# Designing a minibinder against ribosomal protein uS8

The target is archaeal uS8, a protein of the small ribosomal subunit. Its binding site here is an exposed strand edge and the helix beside it.

Target sequence: MQHDTLSDALSSINNAARQGKTHAMISPTSDLVKNVLIQLQQLGYIGVFELVEDGQGGKFKVEVKPQINECQPIKPNFAVGNDEFEKWAKRYLPAQGFGEILVTTSQGVMTHSKARKEDVGGKLLGYVY

Starting minibinder, 91 residues: GLKYDKKEAPKIRKKKGKEYLKKVKDDEVEIVEGYGNTLAVKFDGKIKYILLSKDEKYLEEDKLSEEVLEEIIEKDIEILKEKIKEWKKSR

In silico complex, binder last:
């Protein structure tokens, strides 16, 4: 990634949620950002999001939900084995079974809960609770 | 296609995208792609990523009978029609 656009995207979502805004604007876009937004939507942390073409790589307009307590990137993107997720969950998440760590794997972007079930490792992207 | 389409269980929603278009019958709408419960729909120059049915059984569609898969598609089409109606109303 030439630019840390995902970290900026997660921070923008977190800031919008903290400020009680209904939407966050995210630019530039990337497939990694899109795949993370899909995960956040399916987890219920964001609503509908739109890709608005602007001739410069597009923008995501993201409906932010009040369920977000915290949404942050994890830097550096540590490489973790399939048996290491619990220690990272304890570090970033407030309680067992509460919140998710986002992971990029050979099988795509997924939550740490799914990565454990699929028995795959990956690199940590961020967390949300 | 993105990563959900390559590795995820709900491949049938991607392959059924053309069927959604036929059943919606709206020439202002284009189905761009699908990812699990998420459908990317082009309307009014914007690609909107909307969440379809959240029923947990629908997330595991590779393990479902054809009858249940048809039920999922019908519910998804109802959601999509409602979203299109909302978008046209707010234009």

Every structure and binding effect described here is computed, not measured.

The target's helix presents Lys34, Ile38, Gln41 and Gln42, and its strand presents Val48, Phe49, Glu50 and Leu51. In the binder's third strand, Ile47 and Tyr49 pair backbone to backbone with target Leu51 and Phe49, while binder Tyr35 and Thr38 meet the helix. Each step mutates the working design, meaning the best binder so far.

## The scaffold behind the interface

Step 1 is Pro10→Val/Lys14→Ala/Leu64→Ile, and the way I see it, this is a predicted gain for binding. Positions 10 and 14 lie in the binder's first helix and 64 in a loop, and none holds a steady target contact before or after. The pose shifts, and binder Glu33 loses its salt bridge to target Lys34. The contacts do not explain the gain, nor can any one mutation be credited. All three enter the working design.

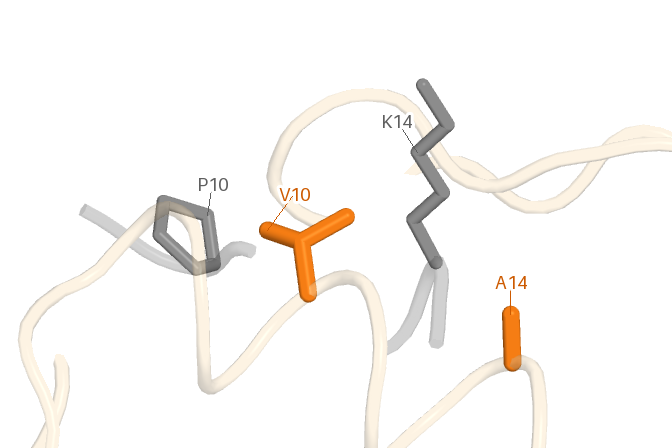
Pro10→Val and Lys14→Ala, with old side chains gray and new ones orange; target residues, blue in close-ups, are too distant to appear here. In every panel, a dashed line is a polar contact in that particular model; the text goes by what most predictions agree on, which may be fewer bonds.

## The paired strand and the helix face

With Lys46→Val/Lys48→Leu/Tyr49→Phe in step 2, the binder is predicted to hold the target less tightly. Along the third strand, Val46 packs against target Glu50 and Phe49 keeps the tyrosine's contacts, but Leu48 cannot reproduce lysine's salt bridge to Glu50. Binder Thr38 also leaves target Ile38. New contacts from binder Lys83 to target Val48 and binder Trp87 to target Glu50 apparently do not compensate.

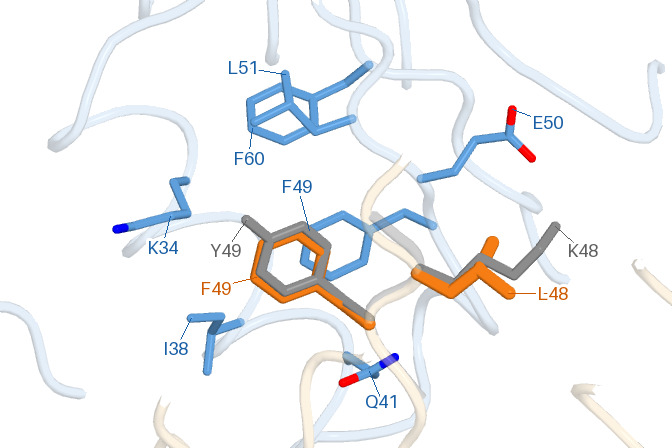
Tyr49→Phe and Lys48→Leu, with target residues including Lys34, Phe49 and Glu50.

Versus the working design, step 3, Ile47→Met/Ile50→Val/Leu51→Glu, is expected to bind worse. Met47 keeps its backbone bond to target Leu51 but loses the packing, Val50 only grazes target Val48, and Glu51 retains target Gln41 but not Gln42. This suggests that strand pairing needs support from well-fitting side chains.

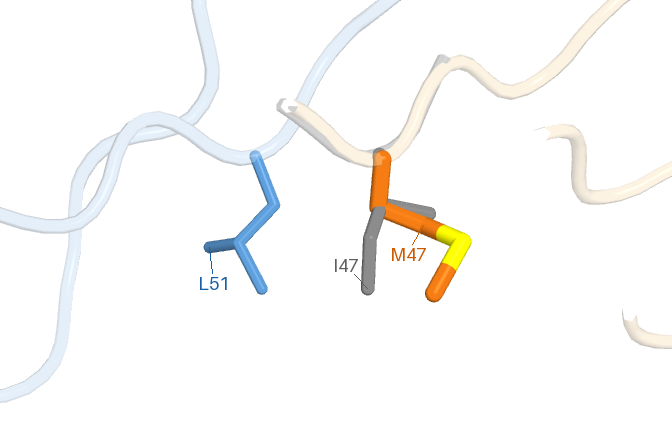
Ile47→Met beside target Leu51.

I read step 4, Thr38→Val, as a large loss for predicted binding. In the binder's second strand, threonine rests on target Ile38 and hydrogen-bonds to target Gln41 and Gln42. Valine has nearly the same shape with a methyl in place of the hydroxyl, so the hydroxyl probably matters. The variant cannot be placed reliably on the target, leaving its contacts unknown.

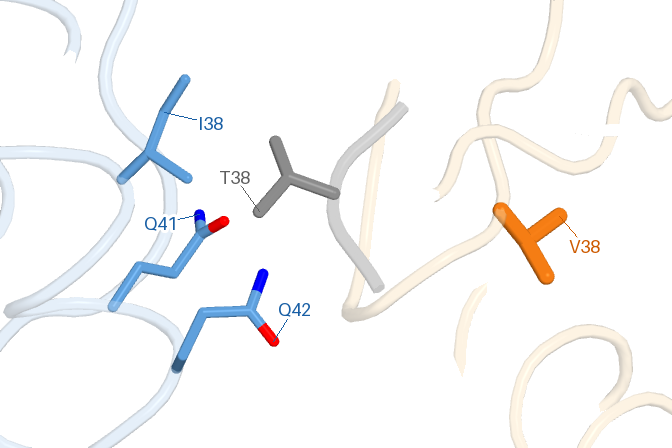
Thr38→Val laid onto the earlier design's pose, with target Ile38, Gln41 and Gln42.

With Lys46→Val alone in step 5, the modelled binder appears to bind about as tightly. Lysine only skims target Glu50 and Leu51, whereas valine packs against Glu50, so an added contact need not help. The loss in step 2 therefore probably involves the mutations at 48 or 49. The working design keeps Lys46.

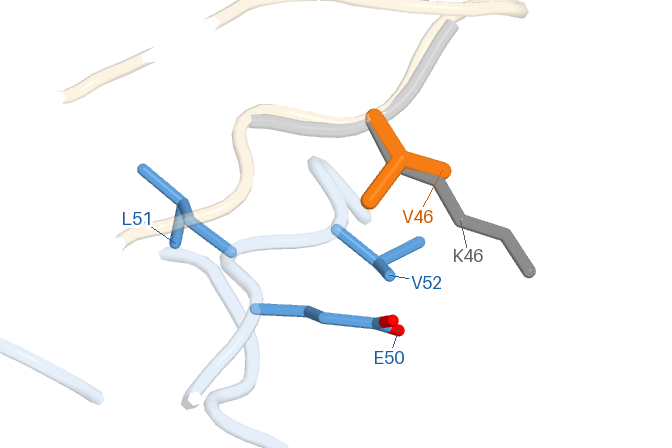
Lys46→Val near target Glu50, Leu51 and Val52.

## The loops and the rim of the site

Compared with the working design, step 6, Gly36→Ala/Asn37→Asp/Asp62→Glu, is predicted to bind about equally well. Among these loop residues, Ala36 loses a faint contact with target Gln42, and Asp37 keeps one. Position 62 goes from brushing target Lys117 to lying near the like charge of target Glu118. Either the effects are small or they cancel, and none of the mutations is kept.

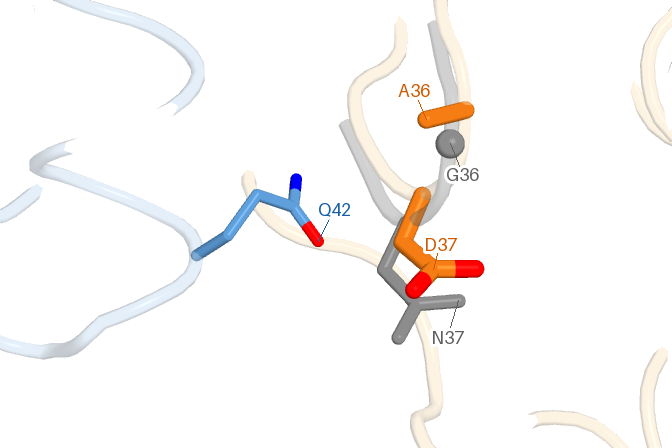
Asn37→Asp and Gly36→Ala with target Gln42.

Step 7, Asp62→Met, looks to me like a loss for computed binding. Methionine gives up the glancing contact with target Lys117. Elsewhere, binder Lys54 loses its hydrogen bond to the backbone of target Gln42, although binder Asn37 gains one to that residue. Since glutamate is tolerated in step 6, an acid at 62 may help position the binder's loops.

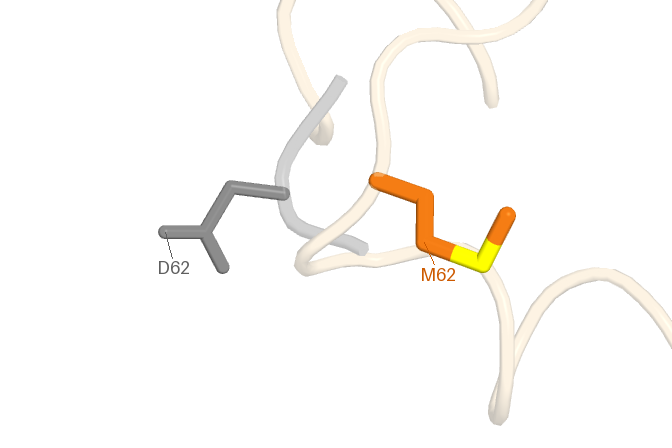
Asp62→Met, with the old binder laid onto the new pose and no target residue close enough to draw.

With Tyr35→Glu in step 8, the binder is expected to bind less tightly. This first-strand position still contacts target Ile38 and adds a salt bridge to target Lys34. An aromatic ring probably covers the nonpolar isoleucine better, and exposed salt bridges often yield little because water already solvates both charges.

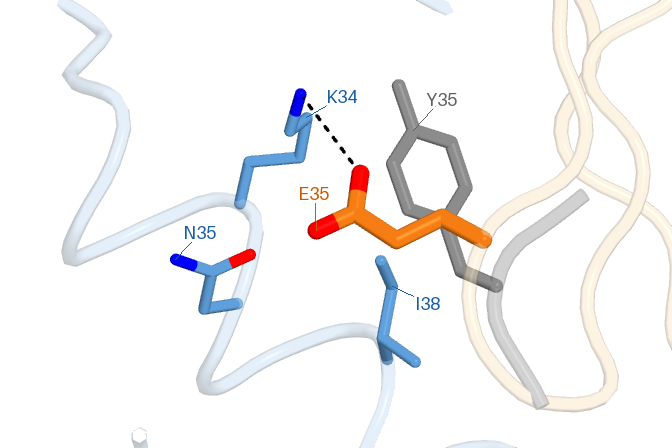
Tyr35→Glu with target Lys34, Asn35 and Ile38.

## The third strand and its neighbors

Versus the working design, step 9, Gly45→Gln/Leu51→Phe/Lys54→Arg, binds worse in the prediction. Loop position 45 has no lasting target contact either way, and Phe51 lies against target Gln41 and Gln42 as leucine does. Arg54 loses lysine's hydrogen bond to the Gln42 backbone, a plausible cause that this combination cannot isolate.

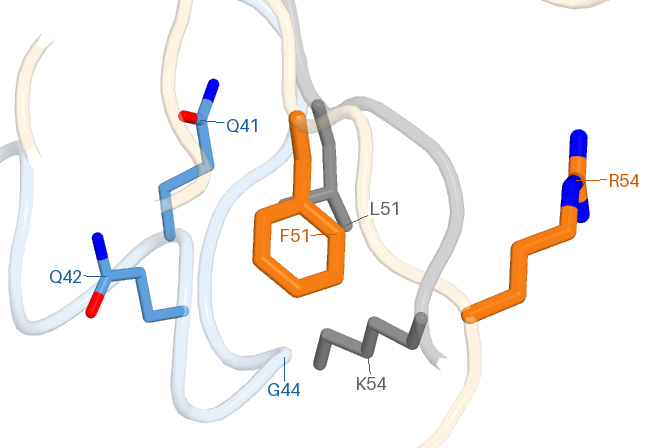
Leu51→Phe and Lys54→Arg with target Gln41, Gln42 and Gly44.

As I see it, step 10, Lys46→Trp, is a predicted loss. Tryptophan replaces lysine's marginal contacts with packing against target Glu50 and Val52, so the contacts do not explain the result. Given that valine is tolerated, the bulky ring may simply fit this position poorly.

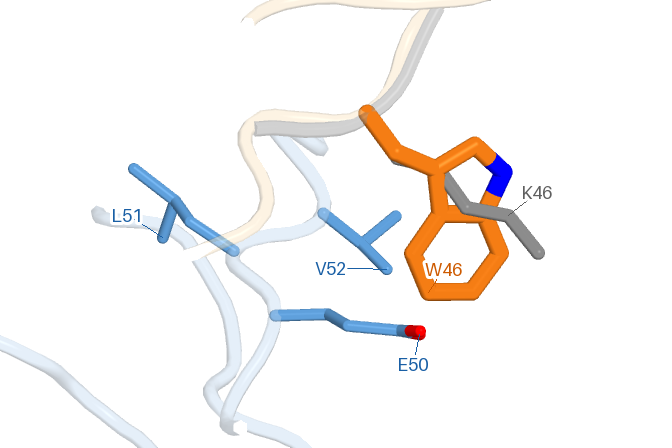
Lys46→Trp with target Glu50, Leu51 and Val52.

With Leu51→Ile in step 11, the modelled binder appears to bind less tightly. Leucine spans target Gln41 and Gln42, while isoleucine reaches only Gln41. These side chains are isomers, so shape is the likely issue: isoleucine branches nearer the backbone and may sit less comfortably against the target helix.

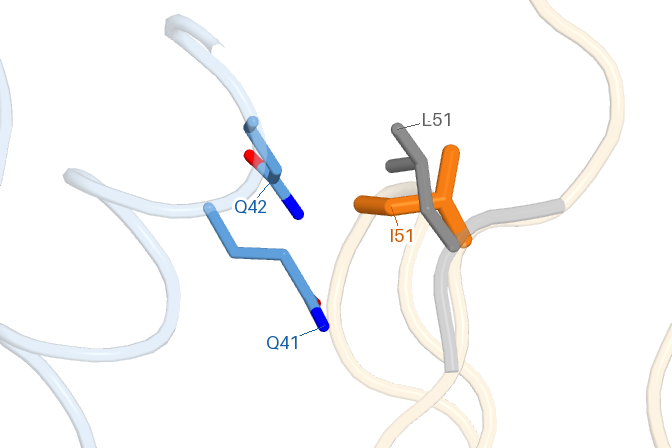
Leu51→Ile with target Gln41 and Gln42.

Against the working design, step 12, Asp62→Tyr, is computed to bind worse. Tyrosine loses the light touch on target Lys117, and binder Lys54 again lets go of the target Gln42 backbone, though binder Glu33 regains its salt bridge to target Lys34. The parallel with methionine supports an indirect role for the acid.

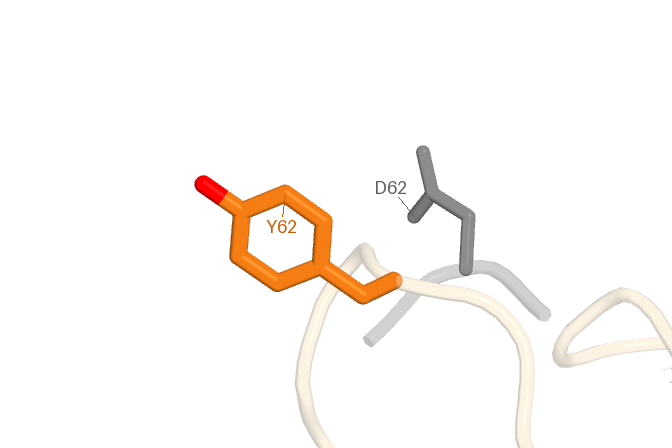
Asp62→Tyr, with the old binder laid onto the new pose and no target residue within drawing range.

I take step 13, Tyr49→Gln, as a large predicted loss. Glutamine preserves the backbone hydrogen bonds to target Gln41 and Phe49 and still packs against the latter, but no longer against target Lys34. Binder Thr38 also loses its hold on target Ile38, Gln41 and Gln42. The ring probably helps seat the binder against the helix, which fits the milder loss in step 2, where phenylalanine keeps a ring.

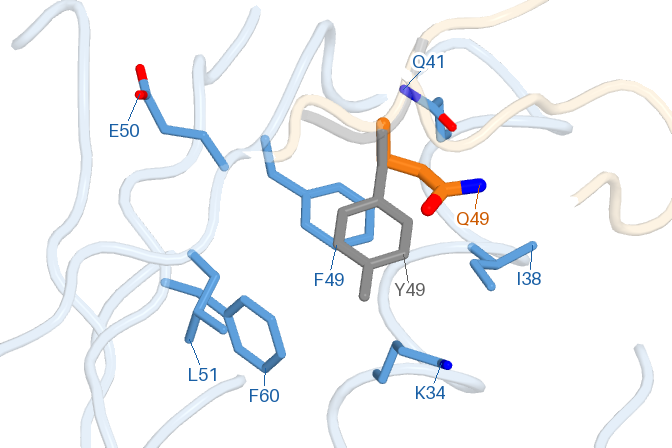
Tyr49→Gln with target residues including Lys34, Ile38, Gln41 and Phe49.

## The binder's helices and the strand edge

With Leu59→Glu in step 14, the binder is predicted to bind more tightly. In the second helix, leucine has no steady target contact, and glutamate just reaches target Gln42. Binder Asn37 now packs against and hydrogen-bonds to Gln42, while binder Thr38 and Leu51 lose their contacts with it. The benefit may come from this rearrangement more than from glutamate's own contact. Glu59 joins the working design.

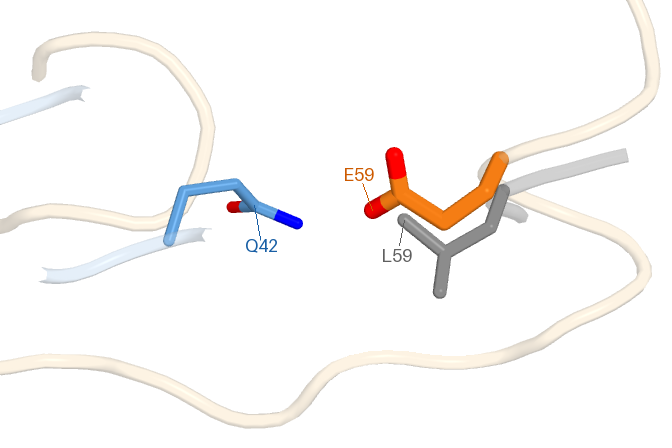
Leu59→Glu with target Gln42.

Versus this updated working design, step 15, Lys83→Asn, is expected to bind worse. The shorter side chain in the third helix loses a slight contact with target Val48. Binder Asn37 releases target Gln42, which instead meets binder Leu51 and the backbone of binder Tyr35. This partly reverses the previous rearrangement, suggesting that the Asn37 contact is useful.

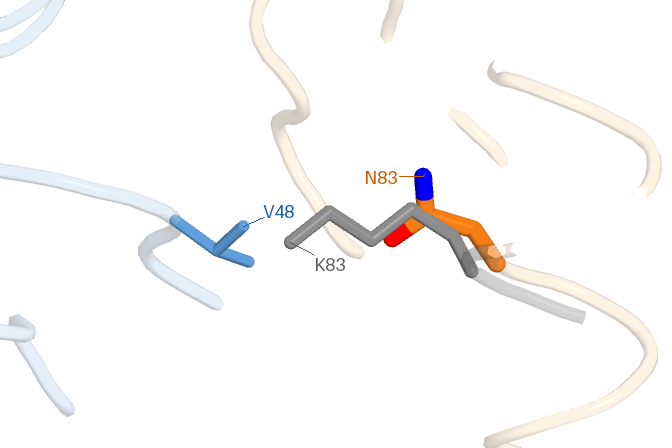
Lys83→Asn with target Val48.

To my eye, step 16, Lys46→Arg/Ile50→Val/Leu51→Val, is a large loss for predicted binding. In the working design, Lys46 now forms a salt bridge with target Glu50, which arginine trades for packing against target Val52. Val50 loses target Val48, while Val51 still meets target Gln41. Ile50→Val also loosens that packing in step 3, making it a suspect, but it is never tested alone.

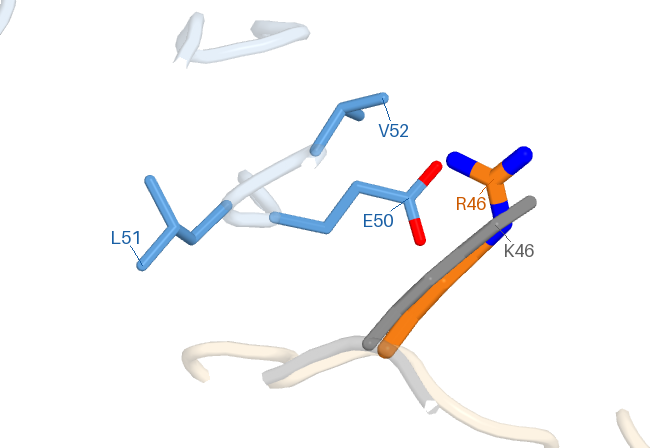
Lys46→Arg with target Glu50, Leu51 and Val52.

## The whole interface

The best design comes from step 14 and carries Pro10→Val/Lys14→Ala/Leu59→Glu/Leu64→Ile. It is predicted to bind far better than the start, with a confidently modelled interface.

Final sequence: GLKYDKKEAVKIRAKKGKEYLKKVKDDEVEIVEGYGNTLAVKFDGKIKYILLSKDEKYEEEDKISEEVLEEIIEKDIEILKEKIKEWKKSR

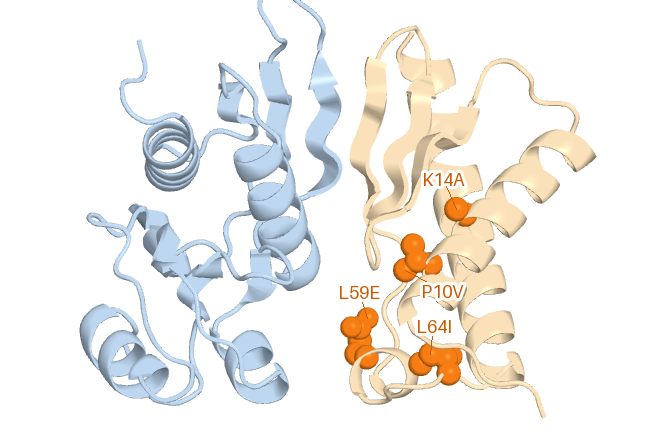
The final complex, with the target pale blue, the binder pale orange and side chains that differ from the start as orange spheres.

Along the target's strand, the predictions favor backbone pairing through binder positions 47 and 49, supported by nonpolar Ile47 and Ile50 against target Leu51 and Val48. Binder Lys46 and Lys48 complement target Glu50, although valine is tolerated at 46 in an earlier working design.

Against the target's helix, they favor aromatic rings at binder positions 35 and 49, a hydroxyl-bearing threonine at 38 and leucine at 51. Binder Asn37 and Lys54 supply hydrogen bonds to target Gln42, perhaps helped indirectly by Glu59, an acid at 62 and Lys83.

The predictions disfavor removing those rings or that hydroxyl, trimming the third strand's nonpolar side chains, and placing tryptophan at 46 or large uncharged residues at 62. Both computed gains come from positions with little or no target contact, so they favor preserving the central contacts while varying the scaffold around them.